Client: The target is a DUF2642 domain-containing protein from an unclassified Geomicrobium, possibly just one domain of it: MIRWLLKCFCFRPQTLKGLLYKKVGKQVQVFTPFGVVSGTVVAVRGDYVVQIDADDREVLTNLWKIEMINEI

The starting minibinder is: DKDAEVLKLLRQLVEAILNGEAIGEILDKIEELLKDIDEEKVYEFELEDKSVPPRNIKLANSGDLIIYIYIYKGRVRVIIRKAQ

Folding the sequences together gives this model.
């Protein structure tokens, strides 16, 4: 758990965008100052990532707000 | 008043989402206009394209707002409230 978080730590949106593209189809925790979004990554768009959460809802998270990510 | 300007921005937001375009600047403007709300706000409008598939969207905003967007048969309902 902690080991994985250290490997996925990223500050830059372009690097983060590339990392998230590789996670399409995977269950990911996205950490923001306002909470954690857990779900399957389904798309990466202009300045946000799209996840499907446990309630089958699309959750859009602005890349500038992401502090780190963790593949589950 | 503020509701008319918010509605204009919400139309732009939904169009940006449908086109996969950037949303951050639009969200910043909405958050500034609604920073002092004390109750839930509901906005509704219609899309020109009635063939847009159903969508159930939650925006993970950086501020104190939570924004939900429901699209069904070209009708959009947006619910905005303070995070608690």
């Amino acid at each position: 758990m902690i080991r994985w978080l250290l490997k996925c730590f990223c500050f830059r949106p372009q690097t983060l965008k590339g990392l998230l593209y590789k996670k399409v189809g995977k269950q990911v925790q996205v950490f923001t100052p306002f909470g954690v979004v857990s779900g399957t990554v389904v798309a990466v768009r202009g300045d946000y990532v799209v996840q499907i959460d446990a309630d089958d809802r699309e959750v859009l998270t602005n890349l500038w707000k992401i502090e780190m990510i963790n593949e589950i | 008043d503020k509701d008319a300007e918010v509605l204009k921005l919400l139309r732009q937001l939904v169009e940006a989402i449908l086109n996969g375009e950037a949303i951050g600047e639009i969200l910043d403007k909405i958050e500034e206009l609604l920073k002092d709300i004390d109750e839930e706000k509901v906005y509704e409008f219609e899309l020109e394209d009635k063939s847009v598939p159903p969508r159930n969207i939650k925006l993970a905003n950086s501020g104190d707002l939570i924004i939900y967007i429901y699209i069904y048969k070209g009708r959009v309902r947006v619910i905005i409230r303070k995070a608690q």

Consultant: All the structures and binding effects here are computed predictions, with no experimental measurements behind them.

Client: The first trial swaps binder residues A22F/I23F/Y68F. What happens?

Consultant: It is expected to hurt. In the binder's loop, F22 adds target G46 to its contact with D47, while F23 keeps the hold on target D47 and Y48 and reaches L60. On the third strand, F68 settles against target R57. The extra contact doesn't explain the loss, and the starting design remains the current lead.

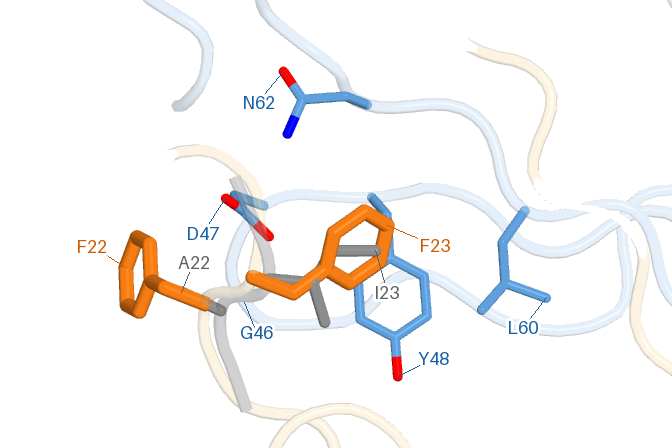
A22F and I23F near target G46, D47, Y48 and L60, with old side chains gray, new ones orange and target residues blue. The close-ups each come from a single predicted structure, whose polar contacts are dashed; some don't hold up in repeat predictions, and the text doesn't count them.

Client: What about I17V/L59K/S62Y?

Consultant: This is expected to be a far weaker binder, and it has no reliable modelled placement. Binder I17, on the first helix, and L59, on the second strand, both rest against target L60; loop residue S62 has no lasting contact. Shrinking one hydrophobic partner and charging the other may spoil that patch, though the swaps aren't separated.

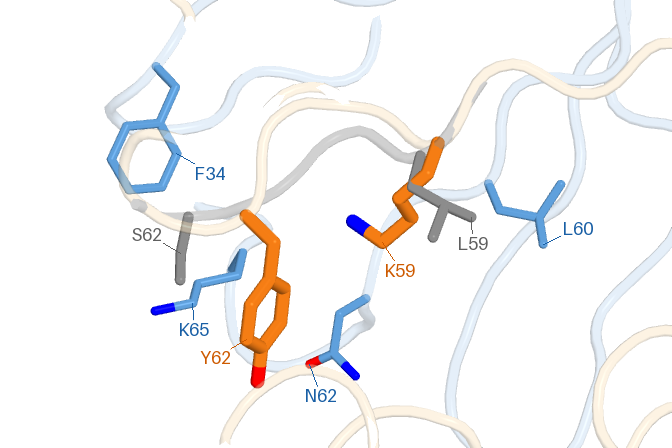
L59K and S62Y with target F34, L60, N62 and K65.

Client: And K58R alone?

Consultant: It is computed to be neutral. Binder K58, on the second strand, lies against the similarly charged target R57 and forms backbone hydrogen bonds with target E58 and L60. Arginine keeps the packing and the bonds, which suggests the backbone pairing matters more than the choice of side chain.

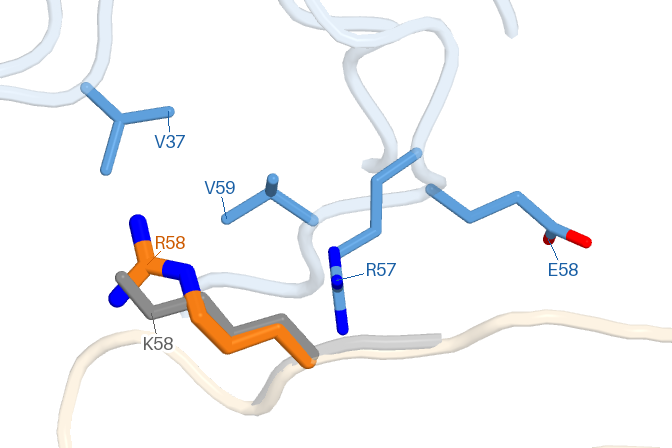
K58R beside target R57, E58 and V59.

Client: How does K58Y/G63Y/Y68I fare?

Consultant: It is about level by the score. Binder Y58 removes the like-charge pairing with target R57 and adds V59, loop residue Y63 meets target F34, and I68 drifts from target R57. Binder A60 and N61 gain hydrogen bonds around target N62 and K65, but binder R55 and I57 stop nestling against target E58. Gains and losses may cancel.

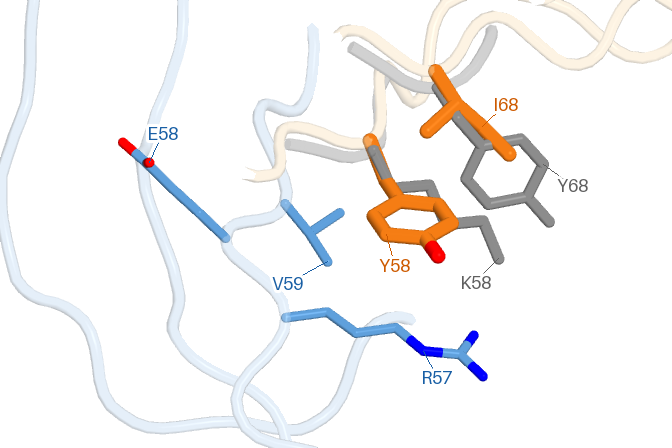
K58Y and Y68I near target R57, E58 and V59.

Client: What does S62E do?

Consultant: No real change is expected. The binder's serine has no steady partner, and the glutamate forms a salt bridge with target K65. A loop salt bridge may earn little because both charges are already comfortable in water. The starting design is still the current lead.

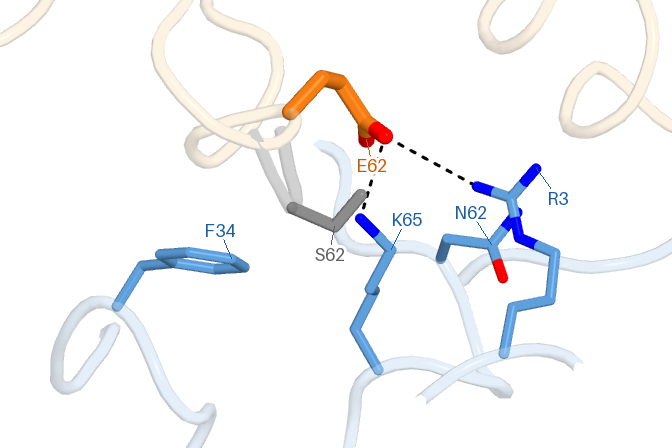
S62E with target F34, N62 and K65.

Client: Next is R55Q/A60G.

Consultant: That pair is computed to be highly unfavorable. Binder R55, on the second strand, has a salt bridge with target E58, which glutamine merely brushes. Binder A60, just past the strand, has a backbone bond to target L60 and leans on T61; glycine loses both. Binder I57 and K58 also shed contacts, so the strand may be loosening from both ends.

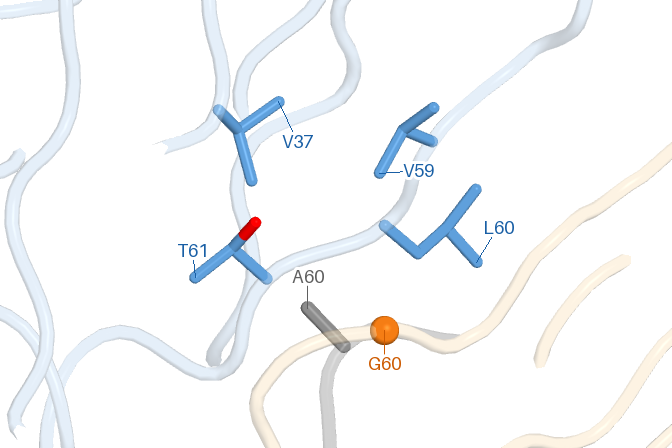
A60G beside target V59, L60 and T61.

Client: And I23F/A60S?

Consultant: The result is inferior by the score. Binder F23 again adds target L60, while S60 keeps its backbone bond but gives up target T61. Both variants with F23 fall behind, so the ring may fit poorly, but neither isolates it.

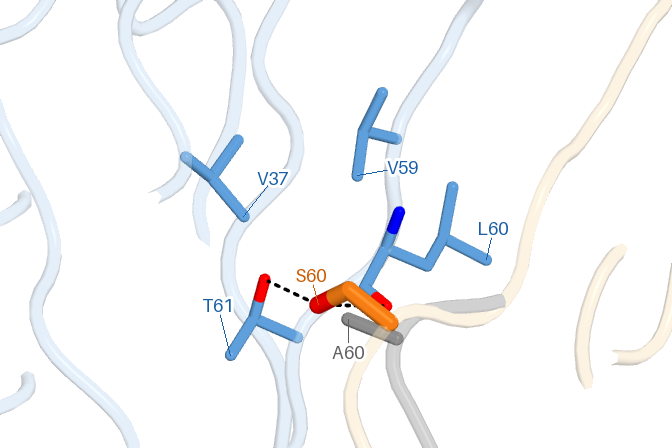
A60S beside target V59, L60 and T61.

Client: What about A60E by itself?

Consultant: A weaker binder is expected. The glutamate keeps the backbone bond to target L60 but trades T61 for V37. A negative charge beside that hydrophobic target residue may be hard to accommodate.

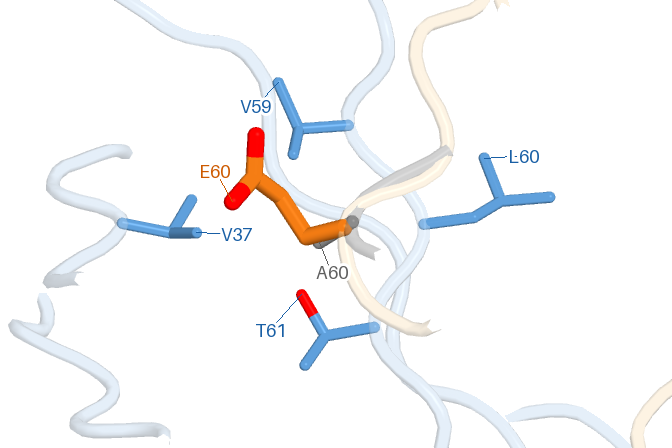
A60E with target V37, L60 and T61.

Client: How about I17E/R55V?

Consultant: It is expected to hurt badly, and the prediction finds no trustworthy arrangement for the complex. Binder I17 normally covers target L60, a poor neighbour for a charge, and valine cannot replace R55's salt bridge to target E58. Either could be responsible.

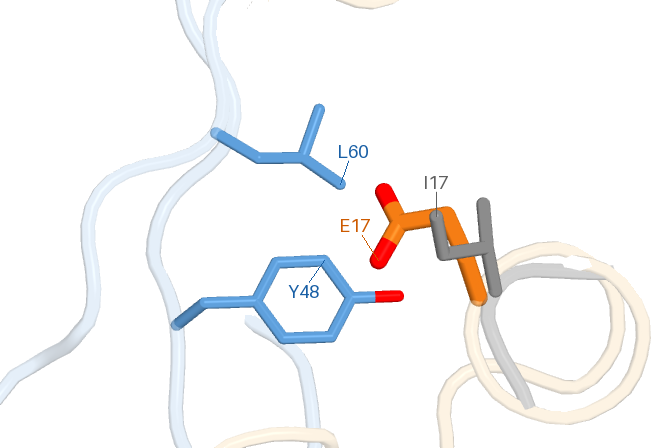
I17E, overlaid on the current lead's pose, near target Y48 and L60.

Client: What happens with A60K?

Consultant: This swap is computed to be favorable, and it gives us a new current lead. In place of alanine's contacts with target L60 and T61, the lysine lies along target F34 and hydrogen-bonds to its backbone. Binder N61 also gains a bond to target N62. A long side chain with a positive tip plausibly suits this spot, offering hydrocarbon for the ring and a donor for the backbone.

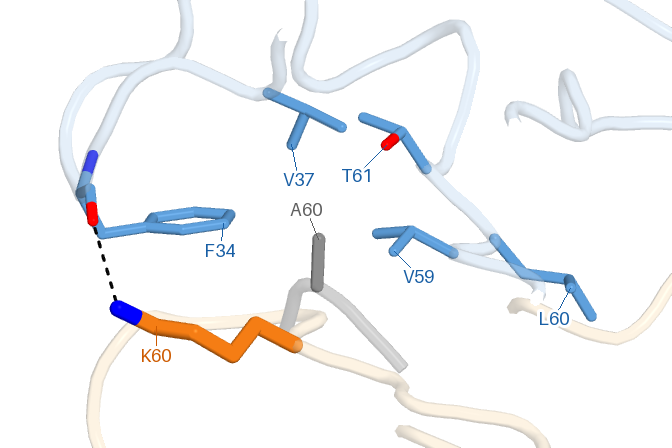
A60K with target F34, V37, L60 and T61.

Client: With K60 in place, what does G24F/L59I do?

Consultant: It is expected to be a stronger binder, and both swaps join the current lead. Binder G24, on the second helix, offers only a backbone bond to target D47. Phenylalanine keeps that and fits against target D47, Y48, T61 and N62, while binder I59 touches target L60 as leucine does. Filling the space beside the glycine is the likelier cause, though the swaps arrive together.

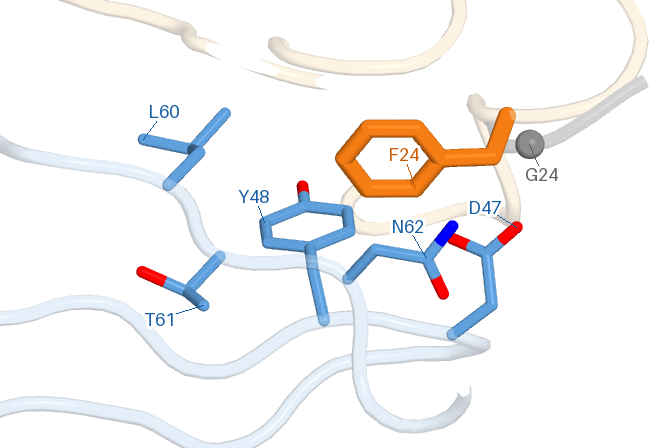
G24F among target D47, Y48, T61 and N62.

Client: And K60R?

Consultant: By the score, it is a tie. Arginine makes the same side-chain contact and backbone bond with target F34, consistent with either long, positive residue serving. The current lead keeps K60.

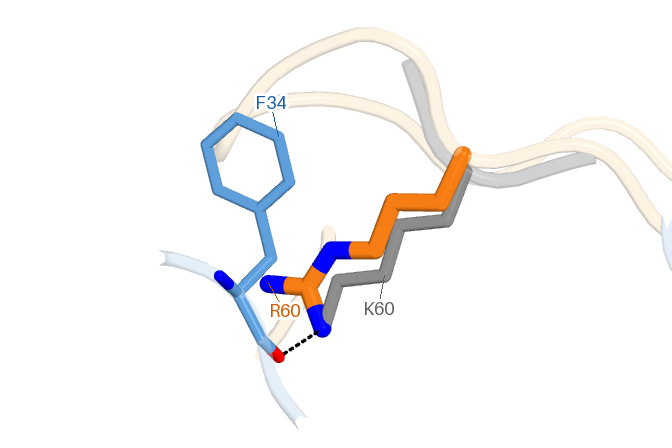
K60R beside target F34.

Client: What about E21M/N61E?

Consultant: That is computed to be unfavorable. Binder loop position 21 only skims target D47 and Y48 with either residue. Binder N61 hydrogen-bonds to target N62 and, through backbone, to K65, whereas E61 just grazes N62. Losing those bonds is the more apparent cost, although it isn't tested alone.

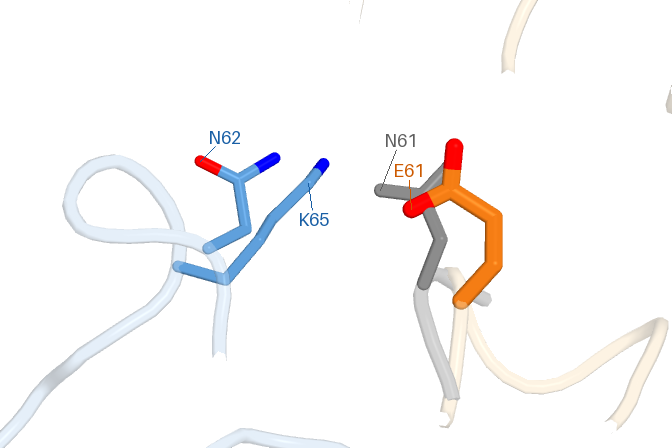
N61E with target N62 and K65.

Client: How does F24W/R55A/K58A come out?

Consultant: Far inferior by the score. Binder W24 gains another hydrogen bond to target D47 and reaches W64, but leaves Y48 and T61. Binder A55 abandons target E58, while A58 keeps the strand's backbone bonds. Binder K60 and N61 also lose their bonds to target F34 and K65. With so much disturbed, no single swap can take the blame.

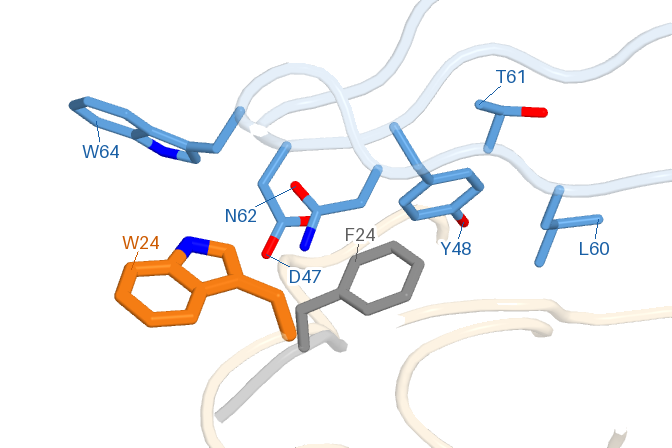
F24W with target D47, Y48, T61, N62 and W64.

Client: And K58Y/K60V?

Consultant: The combination is expected to hurt. Binder Y58 touches target V59 and keeps its backbone pairing. Binder V60 forms backbone bonds with target L60 and N62 and rests on T61, but no longer reaches F34. Since Y58 also appears in a neutral variant, I suspect the loss of the lysine.

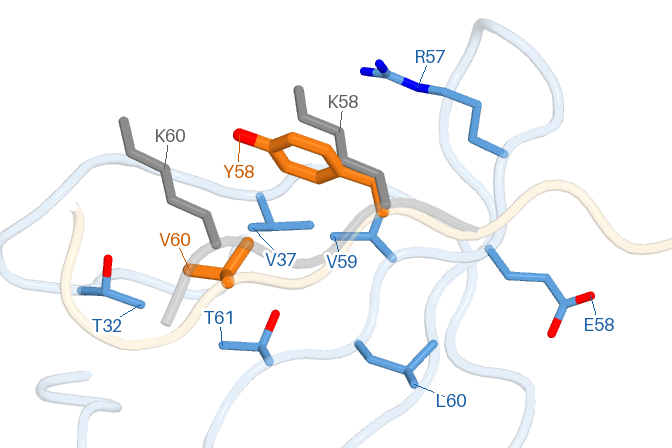
K58Y and K60V near target R57, V59, L60 and T61.

Client: What does D1S/A16T/G63A do?

Consultant: It is superior by the score, so all three swaps enter the current lead. Neither binder S1, at the terminus, nor T16, on the first helix, has steady target contact, and A63 only skims target F34, as the glycine does. Binder A22 gains contact with target G46 and binder N61 with K65. Binder K60 loses its hydrogen bond to target F34, so that bond appears dispensable. The contacts don't clearly explain the gain.

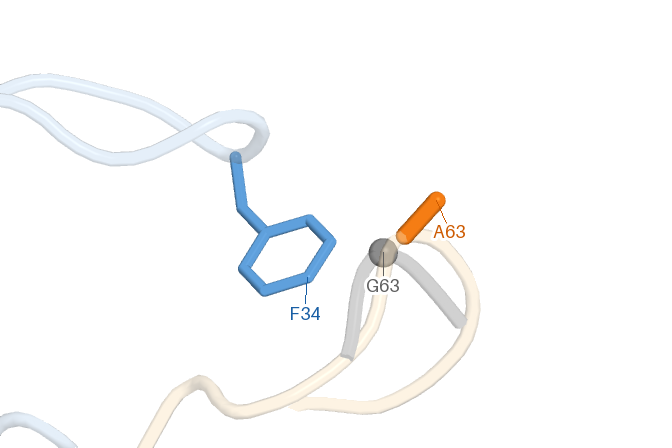
G63A near target F34.

Client: Next, R55Q/I57Q/I59F.

Consultant: A much weaker binder is expected. Binder Q55 loses the salt bridge to target E58. Binder Q57 hydrogen-bonds to that glutamate instead of lying against it, and both Q57 and F59 still touch target L60. Binder K60 picks up contacts, including its bond to target F34, while N61 loses some with K65. The missing salt bridge and a polar residue beside target L60 are both plausible costs.

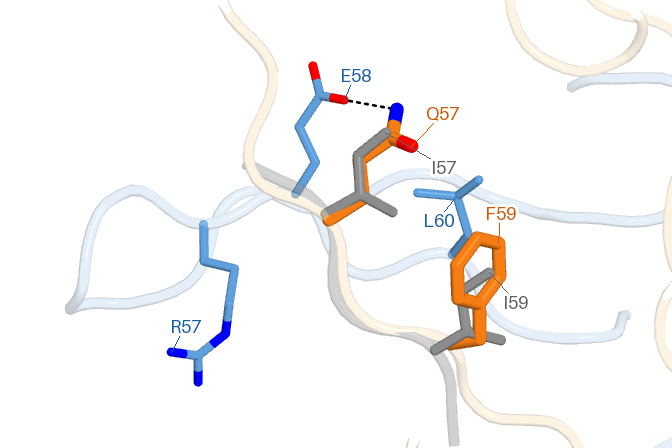
I57Q and I59F with target R57, E58 and L60.

Client: What about F24W on its own?

Consultant: It is computed to be unfavorable. Tryptophan again trades target Y48 and T61 for W64 and an extra bond to D47. Binder K60 regains its bond to target F34, while A22 loses target G46. The larger ring seems to fit this space less well than phenylalanine, despite the added hydrogen bonds.

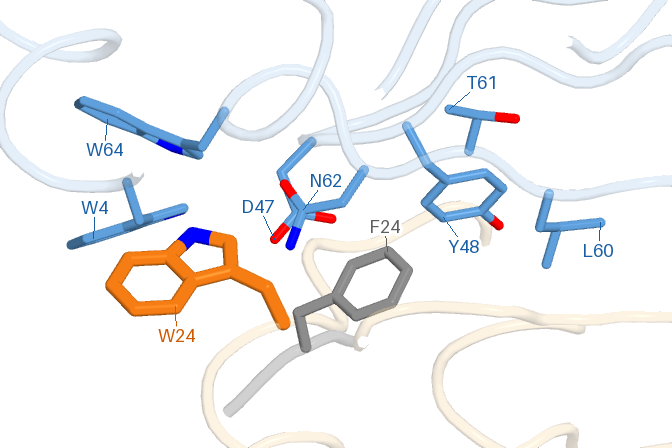
F24W among target D47, Y48, T61, N62 and W64.

Client: And K60F?

Consultant: That swap is expected to hurt. Binder F60 spreads over target F34, G35, V37 and T61 and forms backbone bonds with L60 and N62, while binder N61 loses its snug contact with target K65. The broader contact doesn't account for the decline; the missing positive charge or the shift at N61 might.

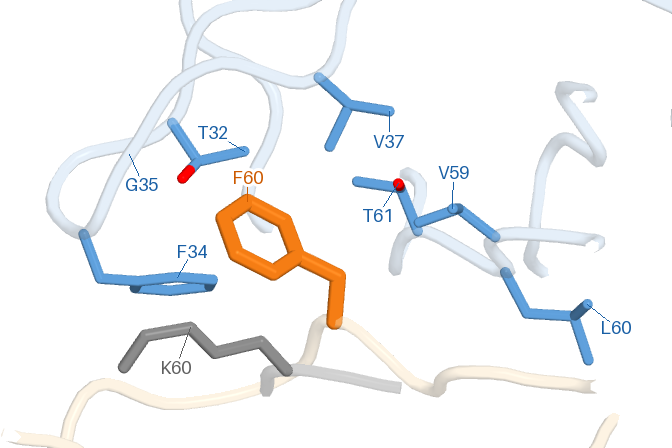
K60F with target F34, G35, V37, L60 and T61.

Client: Which design is best overall?

Consultant: The current lead, carrying D1S/A16T/G24F/L59I/A60K/G63A. It is expected to be a far stronger binder than the start, and its interface is predicted with confidence. Its sequence is: SKDAEVLKLLRQLVETILNGEAIFEILDKIEELLKDIDEEKVYEFELEDKSVPPRNIKIKNSADLIIYIYIYKGRVRVIIRKAQ

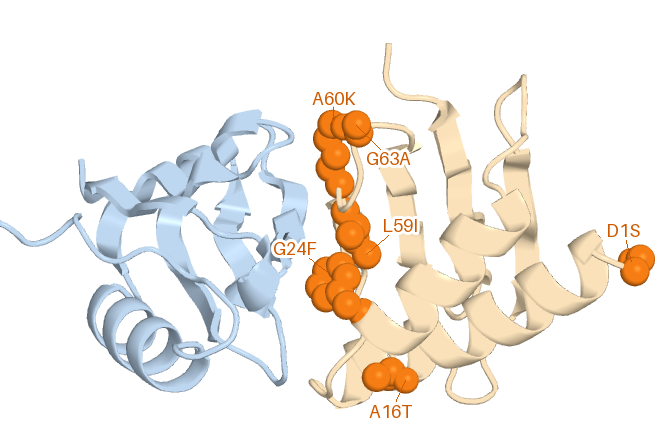
The whole final complex, with the target pale blue, the binder pale orange and side chains that differ from the start as orange spheres.

Client: So what does this target want from a binder?

Consultant: The predictions favor a binder strand paired with the target's, through backbone bonds from binder N56 and K58 to target E58 and L60. The side chain at binder 58 seems fairly tolerant. They favor hydrophobic residues around target L60, here binder I17, I57 and I59, and binder R55 opposite target E58. Every variant altering I17 or R55 falls far behind, though always alongside other swaps.

At the target's G46 and D47, the predictions favor backbone bonds from binder positions 20, 23 and 24, with phenylalanine at 24 reaching target Y48, T61 and N62. Near target F34, they favor lysine or arginine at binder 60, followed by N61 to engage target N62 and K65.

They argue against tryptophan at binder 24 and glutamate or phenylalanine at 60. Less directly, they discourage small residues at 60, phenylalanine at 23, and polar or charged replacements around target L60. An added salt bridge, hydrogen bond or aromatic contact does not by itself mean stronger predicted binding.